# Side-chain replacements in a nanobody directed at a DUF433 protein

Target, a bacterial DUF433 domain-containing protein: MSTASTTSTTYEHVQIDTQGTPIIAGTTMKIVELVMAQMAHGWSPEELHFQHPYLTLGQIHSALAYYWDHKEELDADIERRWQYAEETRRKAGASPLAAKLRSQGLLS

Starting nanobody, numbered sequentially rather than by an antibody scheme: QVQLQESGGGLVQPGGSLRLSCAASGFSLILYSMSWVRQAPGEGREWVSGIKPFEPTGDYADSVKGRFTIARDNVKNTLYLLMDSLKSDDTAVYYCAKLRRGRHTFPESNFDSWGQGTQVTVSS

The two are predicted to dock like this:
């Protein structure tokens, strides 16, 4: 039985999972998930900790530092994840607004 | 370099429609809140509509709710404002504006980039 292993980074609390995704070490939390929450809510590291009490401030700060050092790569990953979610929603019964906007050439 | 270029303004009769576009470069629209802000002659800037990261629909000022629609096309990296049922009170220069990371609306210090604006004139 093969076991999947994570890859260490120079960030104590950040590892790369078997799919190449940066995660908070010892958890299933992807760095991009934490960052997307911050983007949507405008939360400080302390507010992120309040909302995710199962994480330490060391984990949160390490994740944010990793994000900023790999911003272009992780922003592209966030965009791909959003785009995939939008396609799934569209196939499952597209919103009336999205259909209207496509008919007007305002959505690709 | 972050750039925002508005287009689609013009002269229209009351009750008419207009479609504004804002082509963005140097950043991805999905990662930031974006707003349309307008300024009538001799007036301050008025927030019209905004759209937050990762949200498919936007928010609107009471004065335009039900008449205007904000939309974001991530493939074209372009923000739109669909304006229906236009009134003379909608006459203004319309600006596309980018908010700083994690900010969603006023005060004006939350906006870090602005387009040049596009004139919308509604006259009978």
């Amino acid at each position: 039985m093969s076991t999947a292993s994570t890859t260490s980074t120079t960030y104590e609390h950040v590892q790369i999972d078997t799919q190449g995704t940066p995660i908070i070490a010892g958890t299933t939390m992807k760095i991009v998930e934490l960052v997307m929450a911050q983007m949507a809510h405008g939360w400080s590291p302390e507010e992120l900790h309040f909302q995710h009490p199962y994480l330490t401030l060391g984990q949160i700060h390490s994740a944010l530092a990793y994000y900023w050092d790999h911003k272009e790569e992780l922003d592209a990953d966030i965009e791909r994840r959003w785009q995939y979610a939008e396609e799934t929603r569209r196939k499952a019964g597209a919103s009336p607004l999205a259909a209207k906007l496509r008919s007007q050439g305002l959505l690709s | 370099q972050v750039q925002l270029q508005e287009s689609g303004g013009g002269l229209v009769q009351p009750g008419g429609s207009l479609r504004l576009s804002c082509a963005a470069s140097g950043f991805s629209l999905i990662l930031y809140s974006m707003s349309w802000v307008r300024q009538a002659p001799g007036e301050g800037r008025e927030w019209v509509s905004g759209i937050k990261p990762f949200e498919p629909t936007g928010d609107y000022a009471d004065s335009v709710k039900g008449r205007f629609t904000i939309a974001r096309d991530n493939v074209k990296n372009t923000l739109y404002l669909l304006m229906d049922s236009l009134k003379s009170d909608d006459t203004a220069v319309y600006y596309c504006a980018k908010l700083r990371r994690g900010r969603h609306t006023f005060p004006e210090s939350n906006f870090d980039s602005w387009g040049q604006g596009t004139q919308v004139t509604v006259s009978s």

All structures and binding effects described here are predicted by computation, and none has been measured.

## 1. I30W

The starting nanobody is the first template, and its CDR1 replacement I30W is predicted to destabilize the complex. In the template, I30 rests against target W82. The mutant has no reliably modelled binding arrangement, so its contacts are unknown, but tryptophan may be too bulky to sit beside the target's own indole ring.

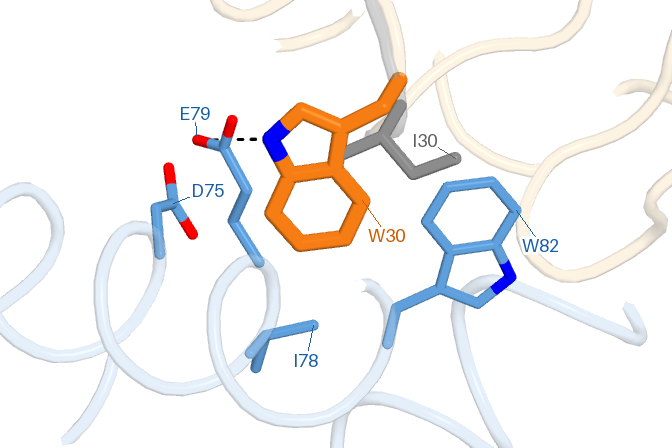
I30W near target D75, I78, E79 and W82, with the old side chain in gray, the new one in orange and target residues in blue. Only one of the repeated predictions is pictured each time, with dashes for its possible hydrogen bonds; a bond that most other predictions lack is treated as absent in the text.

## 2. Y32W and R101L

Pairing Y32W in CDR1 with R101L in CDR3 is expected to reduce affinity. Template Y32 only grazes target K71, while R101 lies against target M39 and hydrogen-bonds to Y67, close to the like charge of K71. Leucine removes that charge but cannot form the bond. The mutant cannot be placed with confidence, and neither replacement can be blamed alone. The template is unchanged.

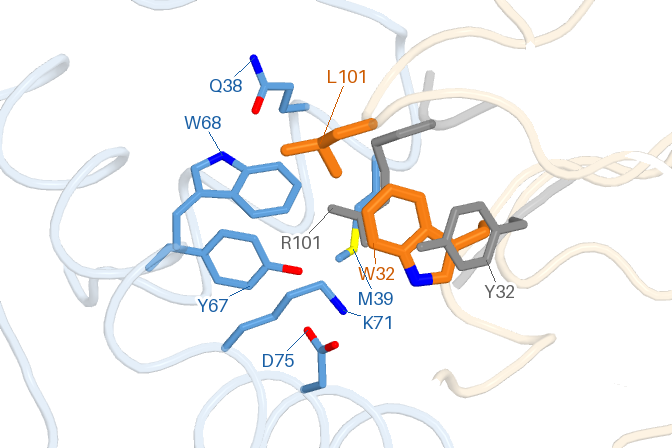
R101L and Y32W with target Q38, M39, Y67, W68, K71 and D75.

## 3. I30Y and F54A

The mutant carrying I30Y in CDR1 and F54A in CDR2 is predicted to destabilize the complex severely. Template I30 touches target W82, and F54 covers a hydrophobic patch formed by the target's helical residues M36, M39, I78 and W82. Removing the phenyl ring plausibly leaves this patch bare, although the mutant's placement is uncertain and the larger residue at position 30 may share the cost.

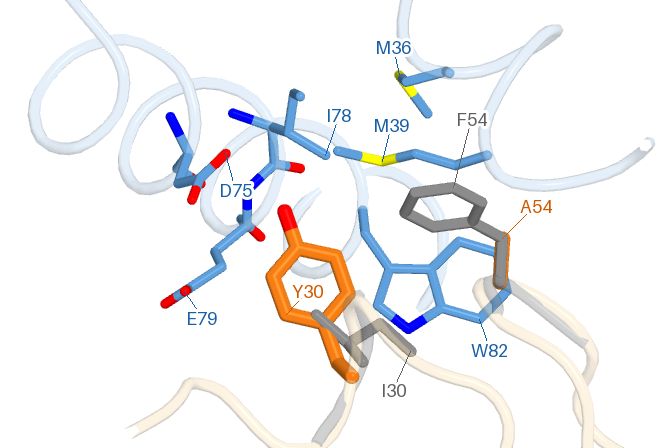
F54A and I30Y, laid onto the template's pose, with target M36, M39, I78 and W82.

## 4. H104N

In CDR3, H104N is predicted to stabilize the complex. The histidine hydrogen-bonds to the backbone of target A40, whereas asparagine reaches the backbone of both M39 and A40. Binder F54 also gains contact with target A40. These target residues lie near the end of a helix, where backbone groups often lack partners, and a compact amide may fit them better than an imidazole ring. This mutant becomes the template.

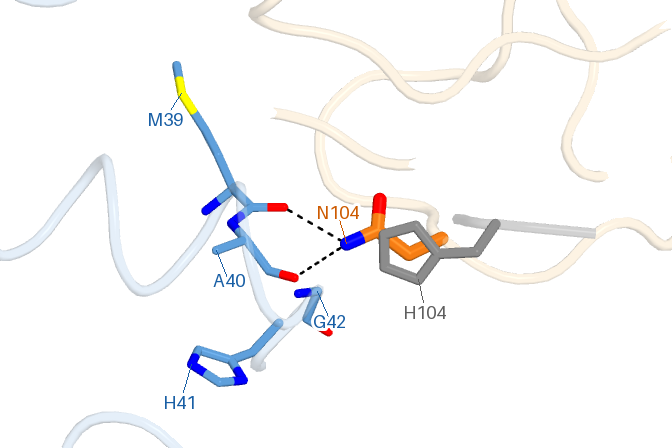
H104N beside target M39, A40, H41 and G42.

## 5. L31F and F54H

Together, L31F in CDR1 and F54H in CDR2 are expected to reduce affinity sharply. Template L31 nestles among target M39, D75 and I78, sharing part of the surface covered by binder F54. No dependable pose emerges for the mutant. Crowding at position 31 and a more polar ring at position 54 are both possible causes, and neither replacement is kept.

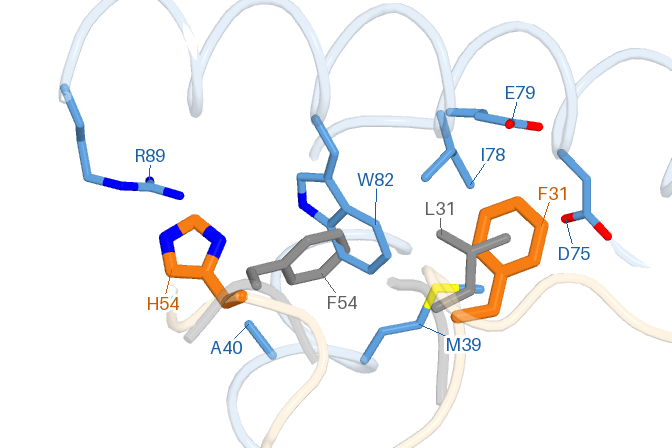
F54H and L31F with target M39, A40, D75, I78, E79, W82 and R89.

## 6. R101Q

The CDR3 replacement R101Q is expected to enhance affinity greatly. Arginine contacts target M39 and W68 and hydrogen-bonds to Y67, but it brings a positive charge close to target K71. Glutamine gives up M39, lies against Y67 and W68, and hydrogen-bonds to both Y67 and K71. The gain probably comes from turning a repelling lysine into a bonding partner while preserving contact with the aromatic rings. R101Q joins H104N in the template.

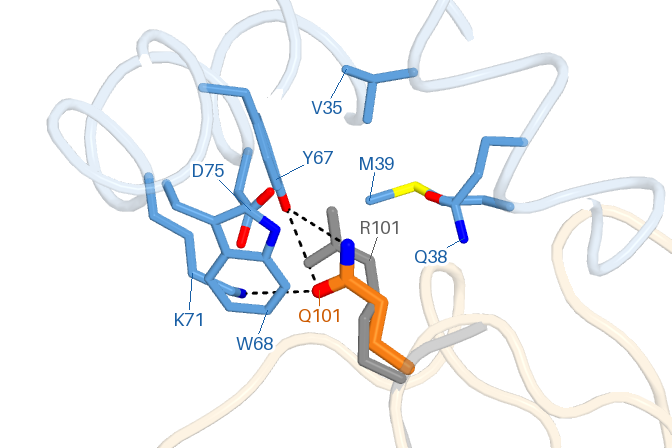
R101Q among target residues including M39, Y67, W68 and K71.

## 7. F54Y

Adding a hydroxyl through F54Y is predicted to destabilize the complex strongly. Phenylalanine touches target M36, M39, A40, I78 and W82, of which tyrosine retains only W82, and binder P53 loses target M39. New framework contacts, from binder L82 to target L101 and a salt bridge from binder D84 to target K100, evidently do not compensate. The hydroxyl seems poorly suited to so nonpolar a site.

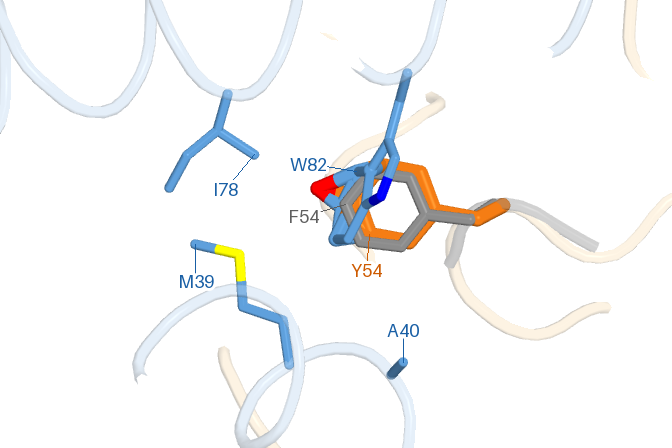
F54Y with target M39, A40, I78 and W82, the old binder laid onto the new pose.

## 8. P53L

With P53L in CDR2, a large reduction in affinity is expected. Proline contacts target M39, and leucine reaches A40 as well. However, target M39 loses both its packing with binder L31 and its backbone hydrogen bond with binder N104. The larger, more flexible residue may reshape the loop or displace its neighbours, so that a local gain costs more elsewhere. The template keeps proline.

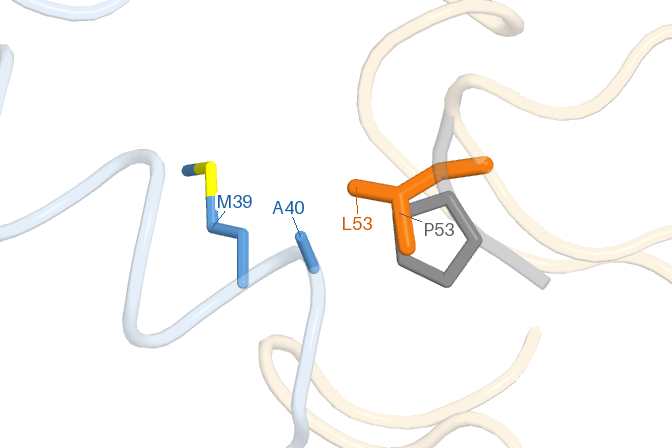
P53L next to target M39 and A40.

## 9. P56D and G102S

The combination of P56D in CDR2 and G102S in CDR3 is predicted to stabilize the complex. Binder P56 has no persistent partner, whereas aspartate hydrogen-bonds to S95 in a target loop. Binder G102 merely brushes target Q38 and G42, whereas serine settles against Q38. Contacts also form from binder Y80 to target L107 and from binder N104 to target G42. Either replacement could supply the benefit, and both enter the template.

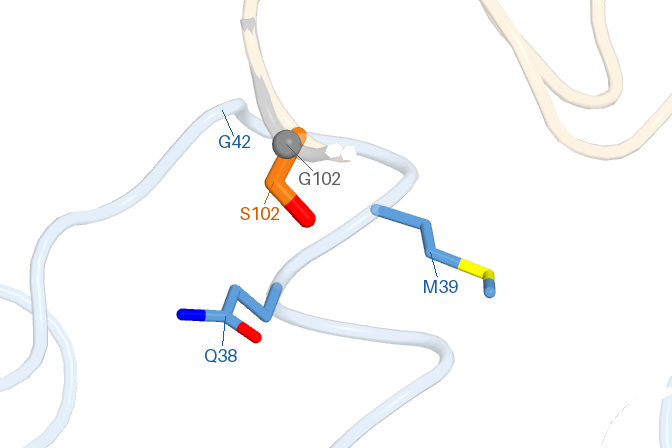
G102S with target Q38, M39 and G42, the old binder laid onto the new pose.

## 10. S102E

Replacing the new serine through S102E is expected to reduce affinity substantially. Glutamate still touches target Q38, so the local contact does not explain the result. The losses are elsewhere: binder D56 no longer bonds to target S95, and binder D73 and Y80 lose their packing with target S108 and L107, respectively. The longer, charged side chain may disturb how the nanobody is seated.

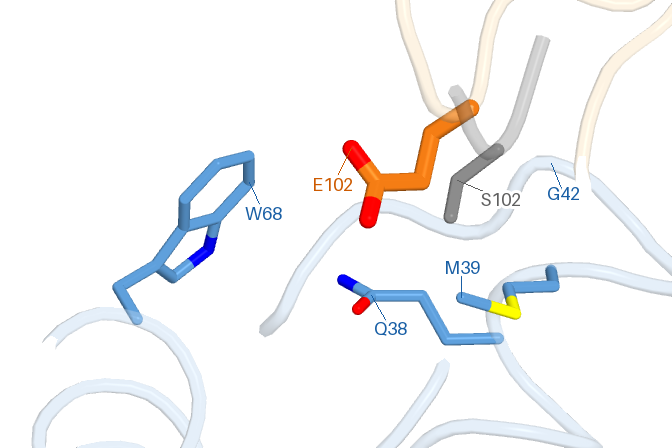
S102E with target Q38, M39, G42 and W68.

## 11. I30V

The CDR1 replacement I30V leaves predicted affinity essentially unchanged. Valine meets target W82 just as isoleucine does, suggesting that the extra carbon contributes little. Set beside I30W, this result implies that a modest aliphatic group is sufficient here and that trimming it is better tolerated than greatly enlarging it. The template retains I30.

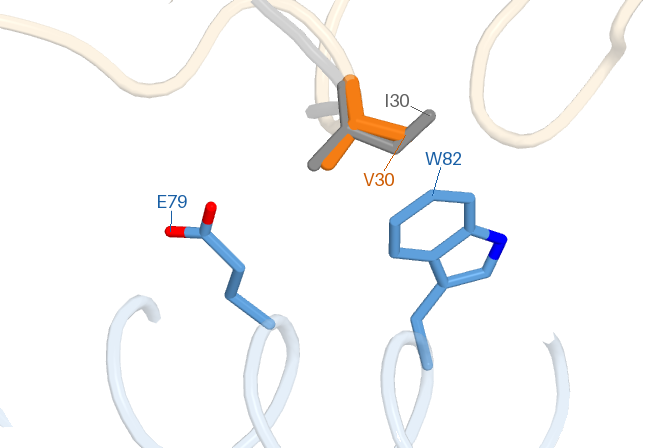
I30V beside target E79 and W82.

## 12. Q101I

In CDR3, Q101I is predicted to destabilize the complex greatly. Isoleucine stays against target Y67 and W68 and adds M39, but it cannot reproduce glutamine's hydrogen bonds to Y67 and K71. Binder D73, Y80 and S102 also lose packing contacts, while binder R19 gains one with target L106. Added nonpolar contact appears to be a poor substitute for the amide's bonds.

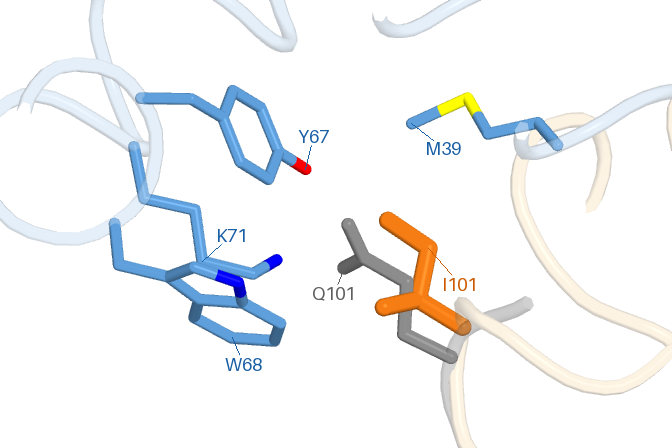
Q101I with target M39, Y67, W68 and K71.

## 13. Q101M

At the same position, Q101M is expected to reduce affinity. Like isoleucine, methionine contacts target M39, Y67 and W68 without the hydrogen bonds. Binder Y80 again loses target L107, and binder R19 gains target L106. The penalty is smaller than for isoleucine, perhaps because an unbranched chain adapts more easily and lets binder S102 remain on target Q38. Glutamine stays in the template.

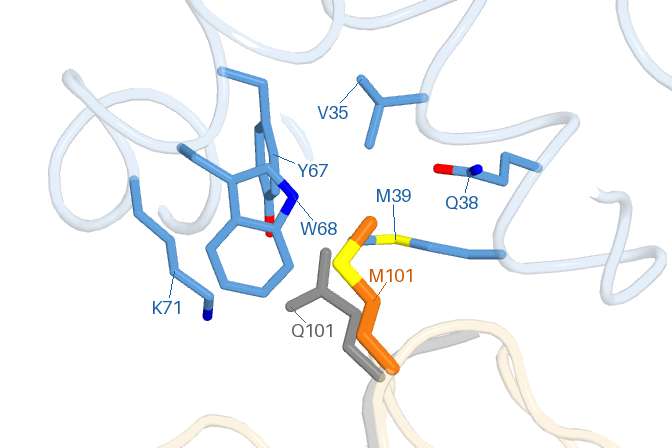
Q101M with target V35, Q38, M39, Y67, W68 and K71.

## 14. S28T and F54W

Combining S28T in CDR1 with F54W in CDR2 is predicted to destabilize the complex severely. Threonine touches target E79 but lacks serine's hydrogen bond to it. Tryptophan reaches the same target residues as phenylalanine, yet binder D56 loses its bond and binder D73 and Y80 lose packing, while binder R19 gains target L106. The missing bond to E79, an oversized ring, or both could be responsible.

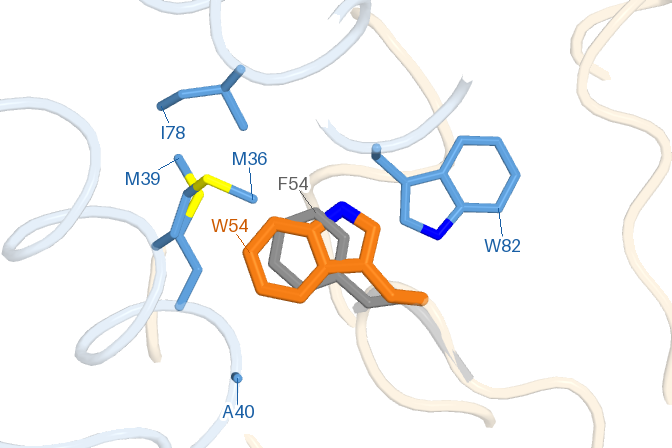
F54W against target M36, M39, A40, I78 and W82.

## 15. T57Y

The CDR2 mutant T57Y is predicted to be about as stable in complex as the template. Threonine lies against target L97, which tyrosine only skims, and the packing of binder D73 and Y80 with target S108 and L107 lapses. Because these framework contacts can disappear at no evident cost, their loss alone probably does not explain the penalties in other mutants. T57 is retained.

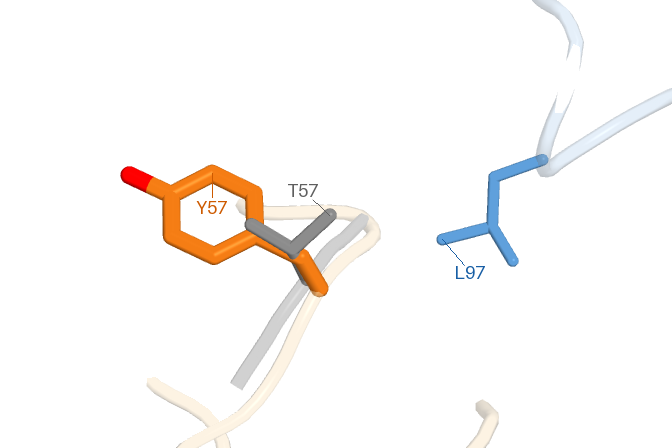
T57Y near target L97.

## 16. N104F

A reduction in affinity is expected from N104F in CDR3. Phenylalanine spreads over target A40, H41 and G42 but forfeits asparagine's hydrogen bonds to the backbone of M39 and A40. Binder S102 also parts from target Q38. As with H104N, the result suggests that bonding to this helix end matters more than covering it with a ring.

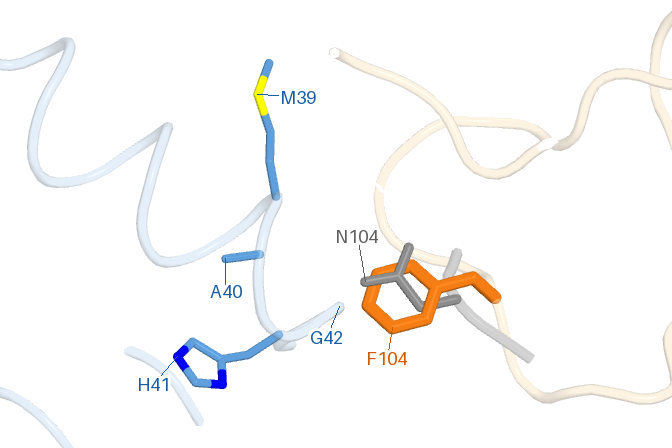
N104F beside target M39, A40, H41 and G42.

## 17. Q101D and N104Y

The double CDR3 replacement Q101D and N104Y is expected to reduce affinity steeply. Neither new residue keeps a lasting contact, so the bonds to target Y67, K71 and the M39 and A40 backbone vanish. The nanobody shifts, and its D56, T57 and D73 lose contacts too. Aspartate may be too short despite a charge complementary to K71, and tyrosine too large, but their effects cannot be separated.

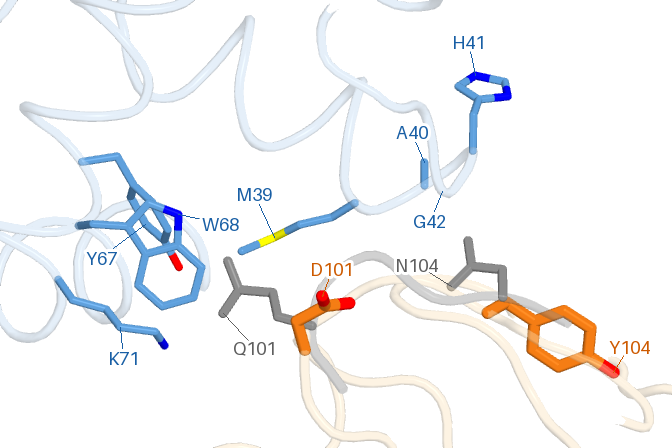
Q101D and N104Y with target M39, A40, H41, G42, Y67, W68 and K71.

## 18. F54Y

Made on the template that now includes D56 and S102, F54Y is again predicted to destabilize the complex strongly. This time tyrosine keeps all of phenylalanine's partners. Binder D56 loses target S95 and binder T57 loses target L97, while binder Y80 moves from target L107 to L106, which binder R19 also reaches. Since the penalty appears whether or not the ring's contacts survive, the likely common cause is the difficulty of accommodating a hydroxyl in this hydrophobic patch.

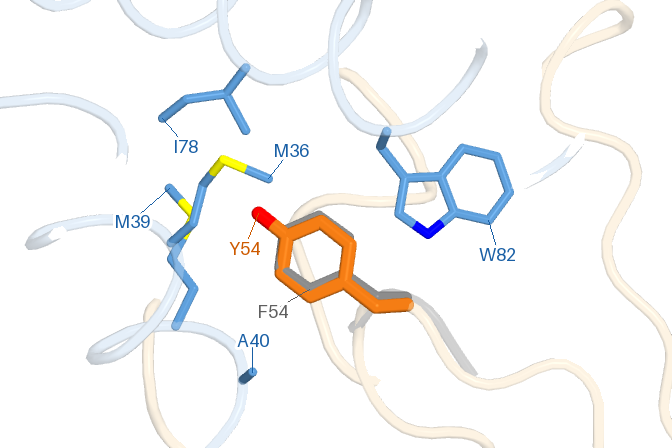
F54Y against target M36, M39, A40, I78 and W82.

## The resulting design and the target's preferences

The best design is mutant 9, which carries P56D, R101Q, G102S and H104N. Its interface is modelled with confidence, and it is expected to have much higher affinity than the starting nanobody.

Its sequence: QVQLQESGGGLVQPGGSLRLSCAASGFSLILYSMSWVRQAPGEGREWVSGIKPFEDTGDYADSVKGRFTIARDNVKNTLYLLMDSLKSDDTAVYYCAKLRQSRNTFPESNFDSWGQGTQVTVSS

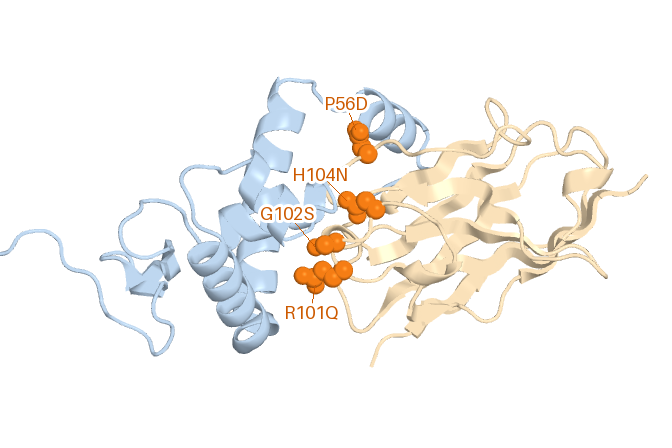
The whole final complex, with the target in pale blue, the binder in pale orange and side chains that differ from the start as orange spheres.

The predictions favor a hydrophobic centre, with binder F54 on target M36, M39, A40, I78 and W82. Around it, binder L31 and P53 contact target M39, and either isoleucine or valine at binder position 30 serves against target W82.

In CDR3, they favor neutral amides: Q101 to bond with target Y67 and K71, and N104 to bond with the backbone of target M39 and A40. Small polar residues complete the interface. Binder D56 and S102, supported as a pair, meet target S95 and Q38, and binder S28 bonds to target E79. The framework also touches the target's tail from L106 to S108, although no replacement tests those framework positions directly.

The predictions argue against tyrosine at binder position 54, and every other departure from phenylalanine also fares badly, though only in double mutants. They likewise disfavor tryptophan at 30, leucine at 53, glutamate at 102, an aromatic ring at 104, and arginine or a nonpolar side chain at 101. On this target, extra nonpolar contact is not expected to repay the loss of the CDR3 hydrogen bonds.